# A minibinder against 3-dehydroquinate dehydratase

A glutamate interrupts a run of hydrophobic residues on a β-strand of the target, 3-dehydroquinate dehydratase. That strand and the neighboring helices formed the site for a 63-residue minibinder.

Target sequence: MTVLVLNGPNLNLLGTREPEHYGSHTLADIDARLLALGKELGVAVESFQSNAEHELVGRVQQAPAAGVKFIIINPAAFTHTSVALRDALAAVQIPFIEVHLSNVIAGLGPIGYELAMRAAAVRLKASI

Starting binder sequence: QDEDPNEPYLRFFNPKSGKLYRLPFELLDPDEILAALTNPNPDELAEEYMALAAERRRARRRQ

Backbone model:
């Protein structure tokens, strides 16, 4: 059972610039926390970040064949601008949780990912 | 329409029903959000928490 964590544009800069807007957590810190949490909860975790819309769309399209059963996605700037990404997520019929970071909410981003991972694990275990 | 783009939230998609739920952190506690996301009947409980958030938003407007 695999949870795919997708991160959109500029999230590779988390914790390195503008910490008052995005907090001090790096994407590597978040990925490590989610991997450890997935190990604790008995789910496999794969992470992917891209600044390119087509790479995110392609990864979503490949998710069913890769055995992905749940998606956690922070689309960043694509949240309201990428119909292509929204359509891809709807088409693959995989449950997903969309996580968002506010410019003023230092620390809430990490809790959103953690809640999403806990929810994913519960739902995957319930599916037999 | 009435969504605040800076509002912190989670959105959950249930592919079985095709429904999408928005769970705002400013109006729901993390425990309420987790409960909504982990329920075996996610549409029912998520709808209840969205209604609770809407009620809390209206109450804030009256103050």
């Amino acid at each position: 059972m695999t949870v795919l964590v997708l991160n959109g544009p500029n999230l590779n800069l988390l914790g390195t610039r503008e910490p008052e807007h995005y907090g001090s957590h790096t994407l590597a810190d978040i990925d490590a926390r989610l991997l450890a949490l997935g190990k604790e909860l008995g789910v496999a975790v794969e992470s992917f970040q891209s600044n390119a819309e087509h790479e995110l769309v392609g990864r979503v399209q490949q998710a069913p064949a890769a055995g992905v059963k749940f998606i956690i996605i922070n689309p960043a700037a694509f949240t309201h601008t990428s119909v292509a990404l929204r359509d891809a997520l709807a088409a693959v019929q995989i449950p997903f949780i969309e996580v968002h970071l506010s410019n003023v909410i230092a620390g809430l981003g990490p809790i959103g990912y953690e809640l999403a991972m806990r929810a994913a694990a519960v739902r995957l275990k319930a599916s037999i | 329409q009435d969504e605040d783009p800076n509002e912190p939230y989670l959105r959950f998609f249930n592919p079985k029903s095709g429904k999408l739920y928005r769970l705002p952190f400013e109006l729901l506690d993390p425990d309420e959000i987790l409960a909504a996301l982990t329920n075996p009947n996610p549409d029912e409980l998520a709808e209840e928490y969205m209604a609770l958030a809407a009620e809390r938003r209206r109450a804030r407007r009256r103050q």

Each variant was made from the running best and compared with it. All structures and effects on binding were computed, and none was tested experimentally.

## 1. R11Y

Variant R11Y was predicted to be affinity-lowering. On the binder's first strand, R11 had packed against target E98, forming a backbone hydrogen bond and a salt bridge with it. Tyrosine lacks the positive charge, a plausible cause, but the variant could not be placed reliably on the target.

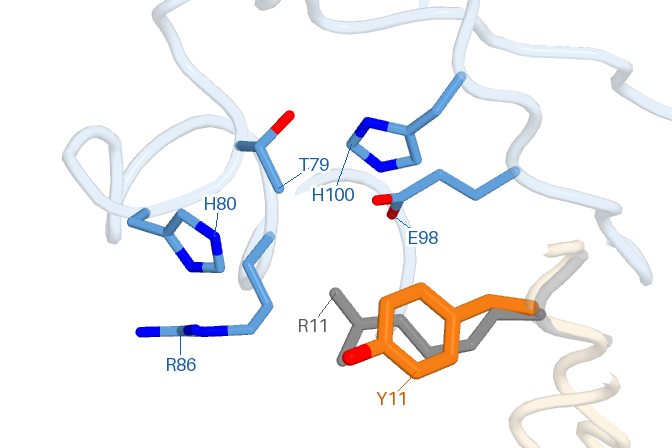
R11Y, with the old side chain in gray, the new one in orange, and target residues including E98 and H100 in blue. The close-ups each come from a single predicted structure, whose polar contacts are dashed; the text goes by what most predictions agree on, which may be fewer bonds.

## 2. R11M/P15S

As a result of R11M/P15S, predicted affinity fell. Methionine is long and flexible like arginine but cannot form the salt bridge to target E98. Binder loop residue P15 had made no consistent contact. With the modeled complex uncertain, neither mutation could be blamed alone.

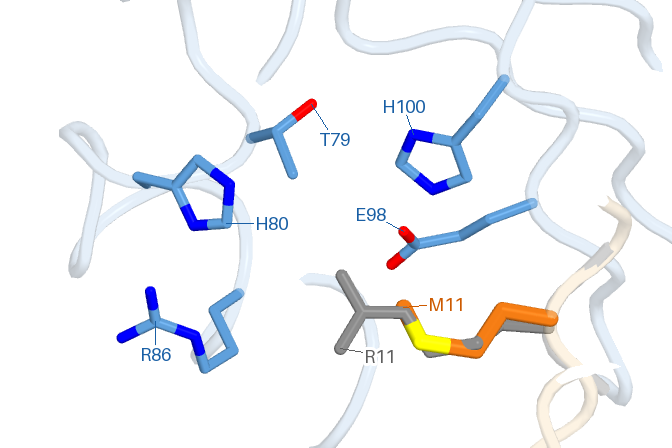
R11M near target R86, E98 and H100.

## 3. F12Y/N39S

Introducing F12Y/N39S increased the binder's predicted affinity, and this variant became the running best. On the first strand, F12 had rested against target I97 and R123, whereas Y12 met F70 and I97. In a binder loop, N39 had only grazed target R123, while S39 made a backbone hydrogen bond to it. Either the aromatic pairing or the new bond may have helped.

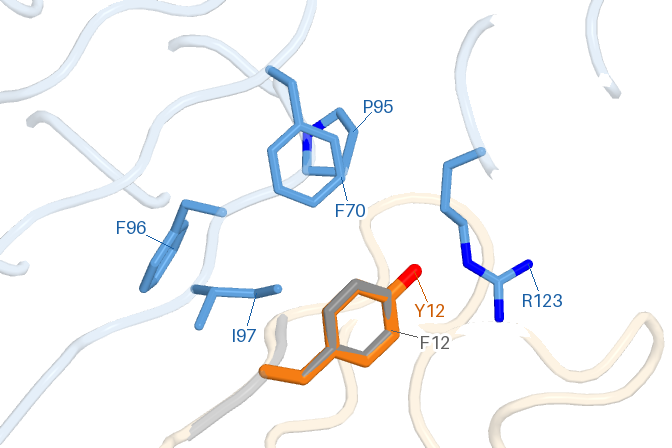
F12Y among target F70, I97 and R123.

## 4. L20M/F25L

In the model, L20M/F25L looked like a better binder than the running best, and both mutations were carried forward. On the second strand, L20 had lacked a stable partner, but the longer M20 reached target F96. Binder loop position 25 kept target G112 and exchanged L115 for L108. Elsewhere, binder Y12 and P30 lost contact with target F70 and I111, respectively. Methionine packs well against aromatic rings, although its contribution was not isolated.

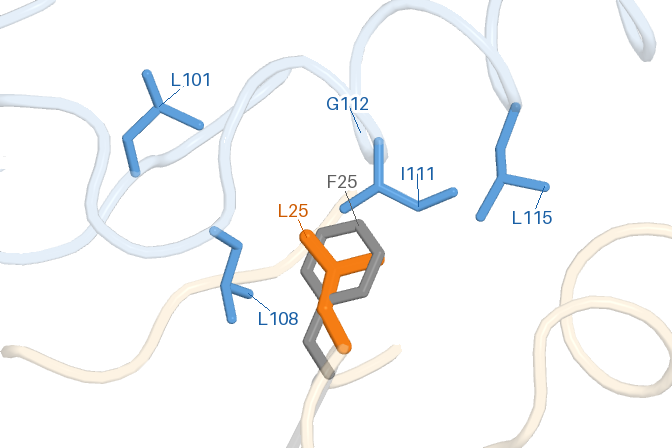
F25L beside target L108, G112 and L115.

## 5. R11V

Calculations indicated that R11V disfavored complex formation. Valine retained the backbone hydrogen bond and packing with target E98 but lost the salt bridge. Binder N6 gained a backbone hydrogen bond to target S102, and binder Y12 left target R123. Since strand pairing survived, the missing charge was the likeliest cause.

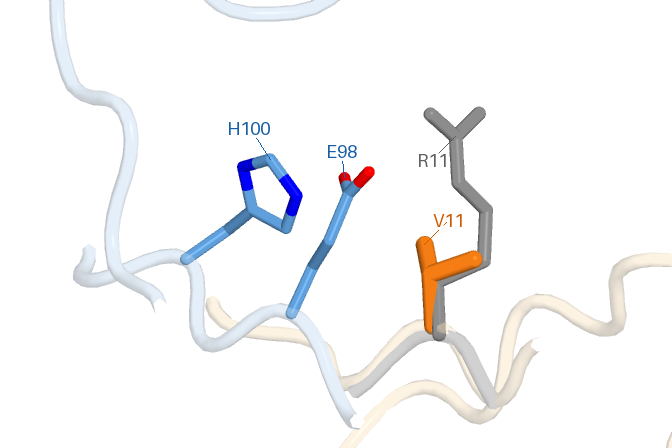
R11V beside target E98 and H100.

## 6. L34M

Variant L34M was predicted to be roughly affinity-preserving and was not adopted. From the binder's first helix, leucine and methionine both lay against target L115, R118 and A119. This patch apparently accepted either of these similarly sized hydrophobic side chains.

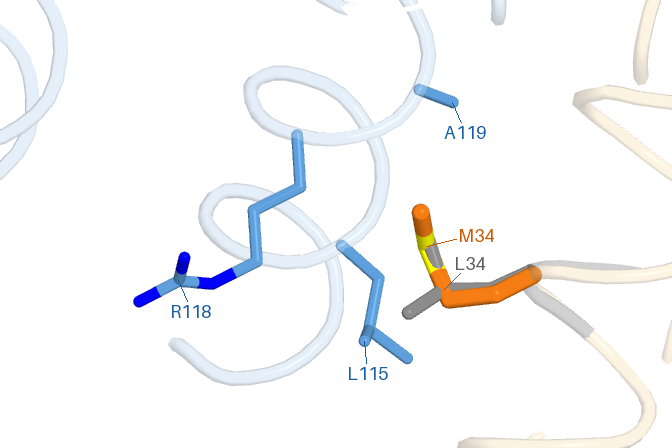
L34M facing target L115, R118 and A119.

## 7. E7K/F13I

With E7K/F13I, computed affinity declined. Binder loop position 7 merely traded a glancing contact with target H100 for one with S102. On the first strand, F13 had packed against target F96 and hydrogen-bonded to its backbone, but I13 held no steady contact. Binder Y12 also lost target I97, and binder P15 lost Q93 and P95, though binder N6 gained a backbone hydrogen bond to target S102. Removing the aromatic ring may have loosened this end of the strand, but the charge reversal could also have contributed.

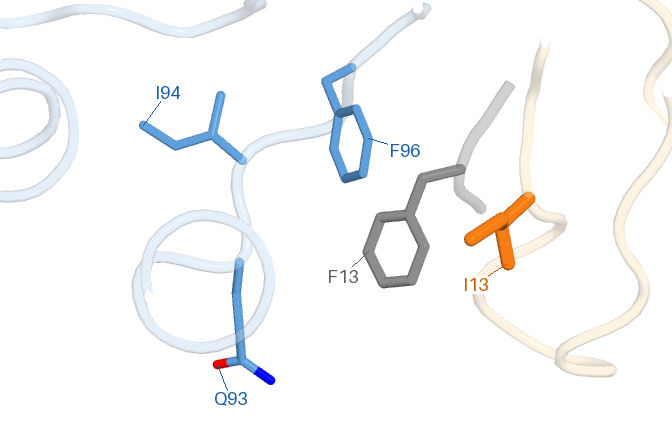
F13I near target Q93, I94 and F96.

## 8. R11Y

Introducing R11Y into the current running best greatly decreased its predicted affinity. Tyrosine kept the backbone hydrogen bond and packing with target E98, and only the salt bridge disappeared. Small and large neutral replacements had now both fared poorly, pointing to charge more than size.

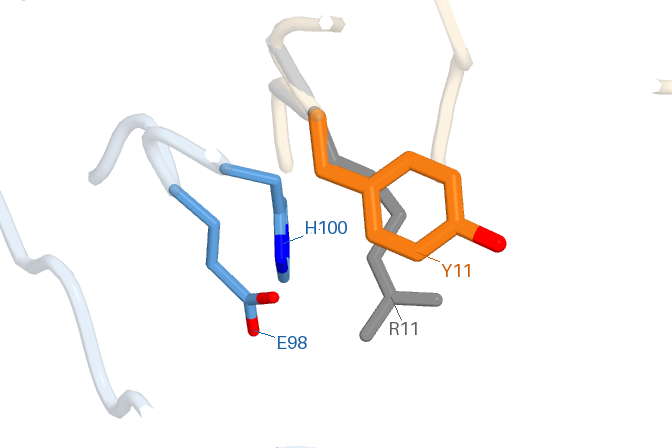
R11Y beside target E98 and H100.

## 9. N6D

The modeled N6D variant looked neither better nor worse than the running best, which was retained. Binder loop residue N6 had brushed target S102 and N103, and D6 formed a backbone hydrogen bond to S102. At the interface rim, competition from water may leave such a bond little net value.

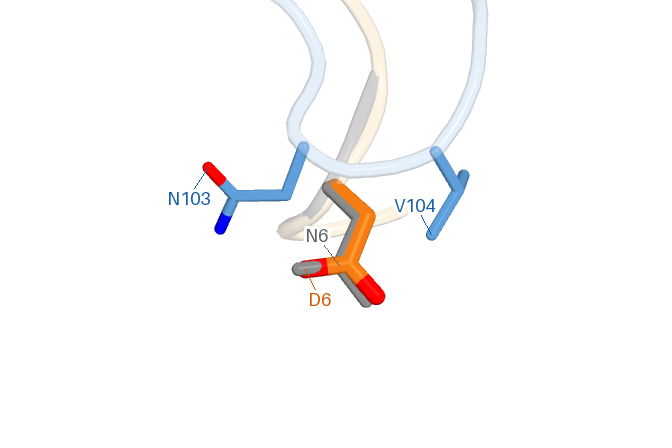
N6D near target N103 and V104.

## 10. N6G/T38S

By calculation, N6G/T38S made complex formation less favorable. Binder G6 skimmed target S102 and N103 as asparagine had. On the first helix, T38 had packed against target A119 and V122, but serine, lacking the methyl group, kept only V122. Binder S39 lost its hydrogen bond to target R123, while binder Y12 regained F70. Poorer helix packing or a more flexible glycine loop could explain the decline.

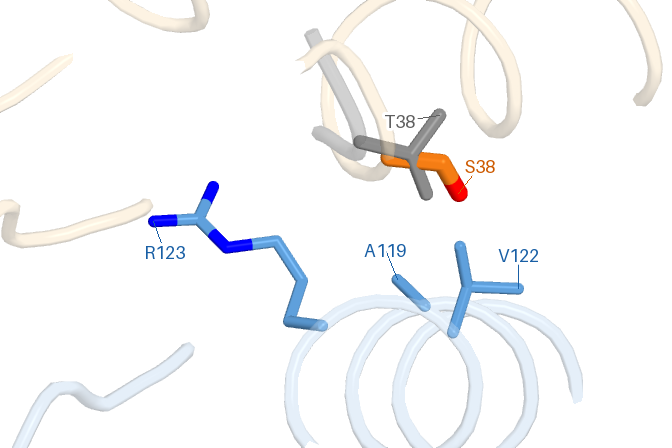
T38S facing target A119, V122 and R123.

## 11. Y9H/L10S

Variant Y9H/L10S was predicted to be strongly affinity-lowering. On the first strand, Y9 had engaged target H100 through packing and hydrogen bonds, including backbone pairing, while L10 had nestled against target I97, V99 and G112. The variant gave no dependable binding geometry. Polar serine probably suited the hydrophobic patch poorly, although the smaller ring at position 9 may have shared the blame.

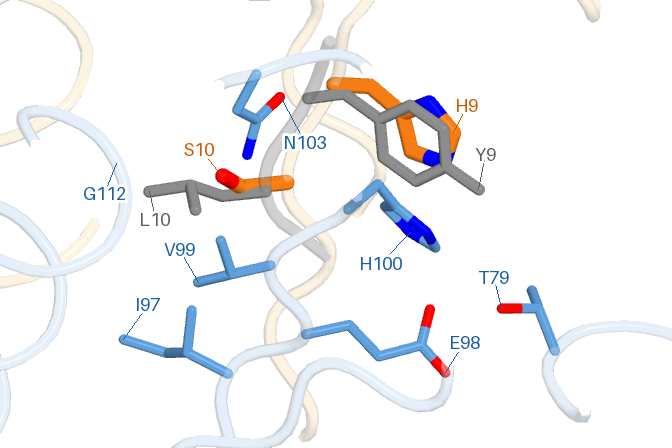
Y9H/L10S near target I97, V99, H100 and G112.

## 12. P42V

As a result of P42V, predicted affinity rose sharply, giving a new running best. In the binder's second helix, P42 had scarcely reached target R123, whereas V42 packed against it. Binder Y12 regained target F70, and binder L37 lost target I97. Valine may have covered the nonpolar stem of the arginine, and removing proline may also have relaxed the helix backbone.

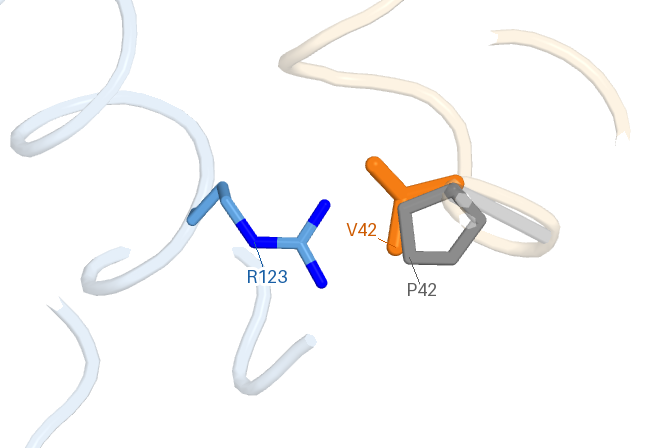
P42V beside target R123.

## 13. F13R/S39Y

Introducing F13R/S39Y greatly reduced predicted affinity. Neither new residue held a stable contact, so the binder lost its packing and backbone pairing with target F96 and the hydrogen bond from position 39 to target R123. Binder Y12 left target F70, and binder P15 left Q93 and P95. New packing of binder L25 on target G112 and binder L37 on target I97 evidently did not compensate. Charge at position 13, bulk at 39, or both may have been responsible.

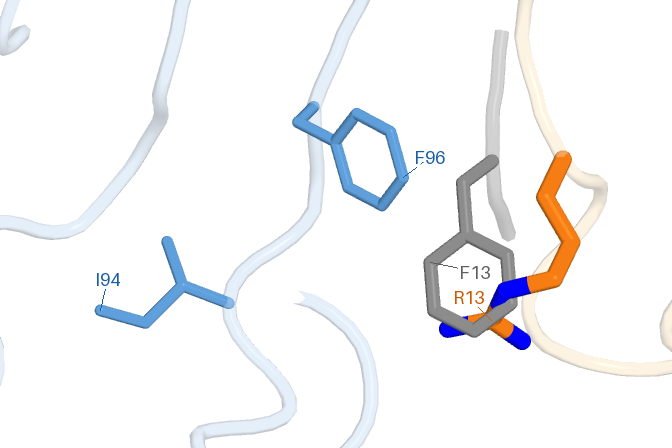
F13R near target I94 and F96.

## 14. Y12V/P15H

In the model, Y12V/P15H looked like a much worse binder than the running best. Binder Y12 had packed against target F70, I97 and R123 and hydrogen-bonded to R123, whereas the short valine only grazed F96, I97 and R123. Binder P15 had rested on target Q93, I94 and P95, while H15 met Q93 and F96.

Target F96 also lost its backbone bond to binder F13 and its packing with M20, and target L115 lost binder L34, although binder L25 and L37 gained contacts. The combined mutations appeared to unseat this end of the strand.

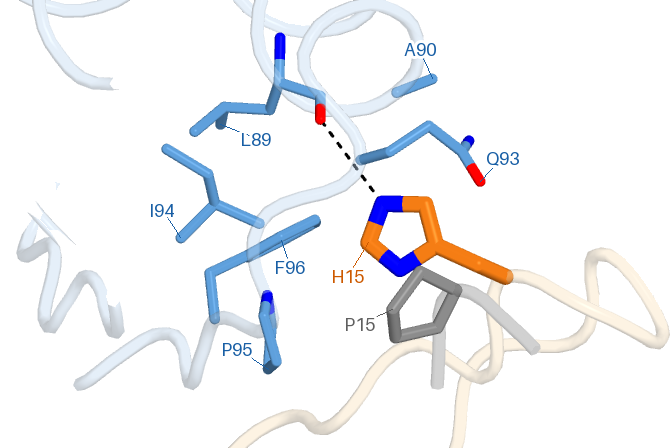
P15H among target Q93, I94, P95 and F96.

## 15. N6T/L25S

Calculations indicated that N6T/L25S strongly disfavored complex formation. Binder N6 had lightly touched target S102, as binder L25 had touched G112 and L115. Neither replacement kept a steady contact, and binder P8 lost target L101. These modest changes did not explain so large an effect.

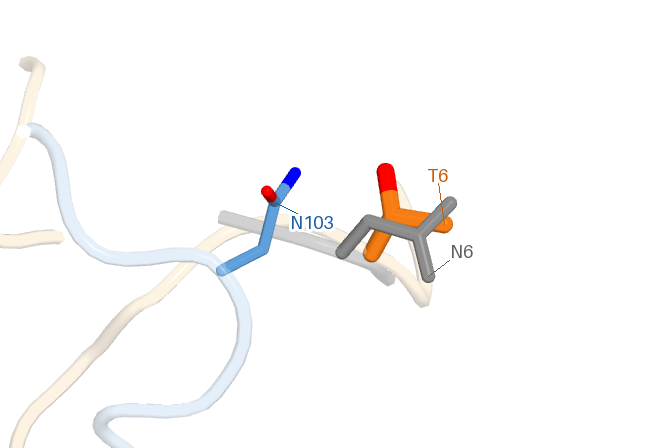
N6T near target N103.

## 16. K16S

Variant K16S was computed to be affinity-lowering. In a binder loop, K16 had made marginal contact with target I128, and serine made none that persisted. The contacts offered no clear explanation.

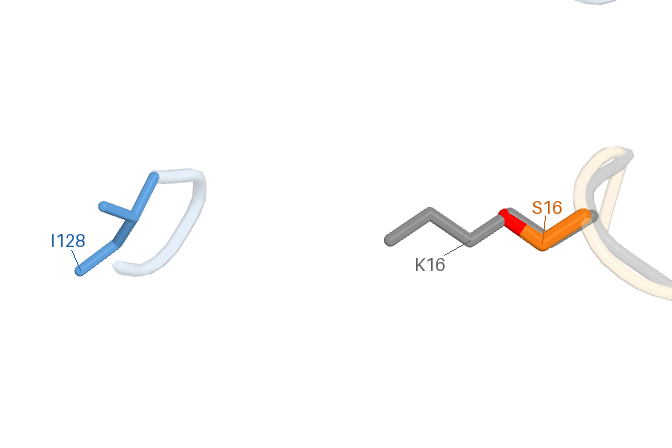
K16S near target I128.

## 17. T38I

As a result of T38I, predicted affinity dropped steeply. Isoleucine still packed against target A119 and V122, but binder Y12 lost its packing with target F70 and R123 and its hydrogen bond to R123. Binder L25 and L37 gained target G112 and I97, respectively. The larger side chain, lacking threonine's hydroxyl, may have shifted the binder at Y12's expense.

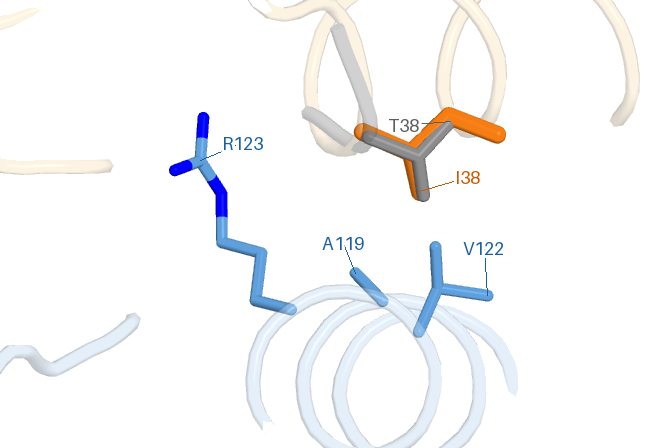
T38I facing target A119, V122 and R123.

## The resulting complex

The best design overall was variant 12, carrying F12Y/L20M/F25L/N39S/P42V. It was predicted to bind far better than the starting design, and its interface was modeled with confidence.

Final binder sequence: QDEDPNEPYLRYFNPKSGKMYRLPLELLDPDEILAALTSPNVDELAEEYMALAAERRRARRRQ

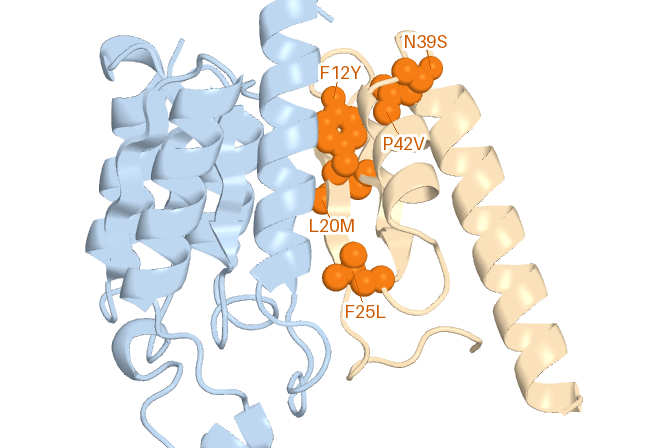
The final complex, with the target in pale blue, the binder in pale orange, and side chains that differ from the start as orange spheres.

## What this target wants from a binder

The predictions favored a binder strand whose positions 9, 11 and 13 paired with the backbone of target H100, E98 and F96. The clearest preference was for arginine at 11, opposite the glutamate. Aromatic residues at 9, 12 and 13 and leucine at 10 also appeared favored, though only paired mutations tested them.

Along the target's helices, the models favored leucine or methionine at binder position 34, threonine at 38, and valine at 42, which joined binder Y12 and S39 around target R123. Hydrophobic binder residues M20 and L25 were favored as a pair.

The predictions argued against neutralizing binder position 11, stripping the strand of its large hydrophobic side chains, enlarging T38, or shortening K16 to serine. Contacts gained at the edges did not appear to offset those lost at the center.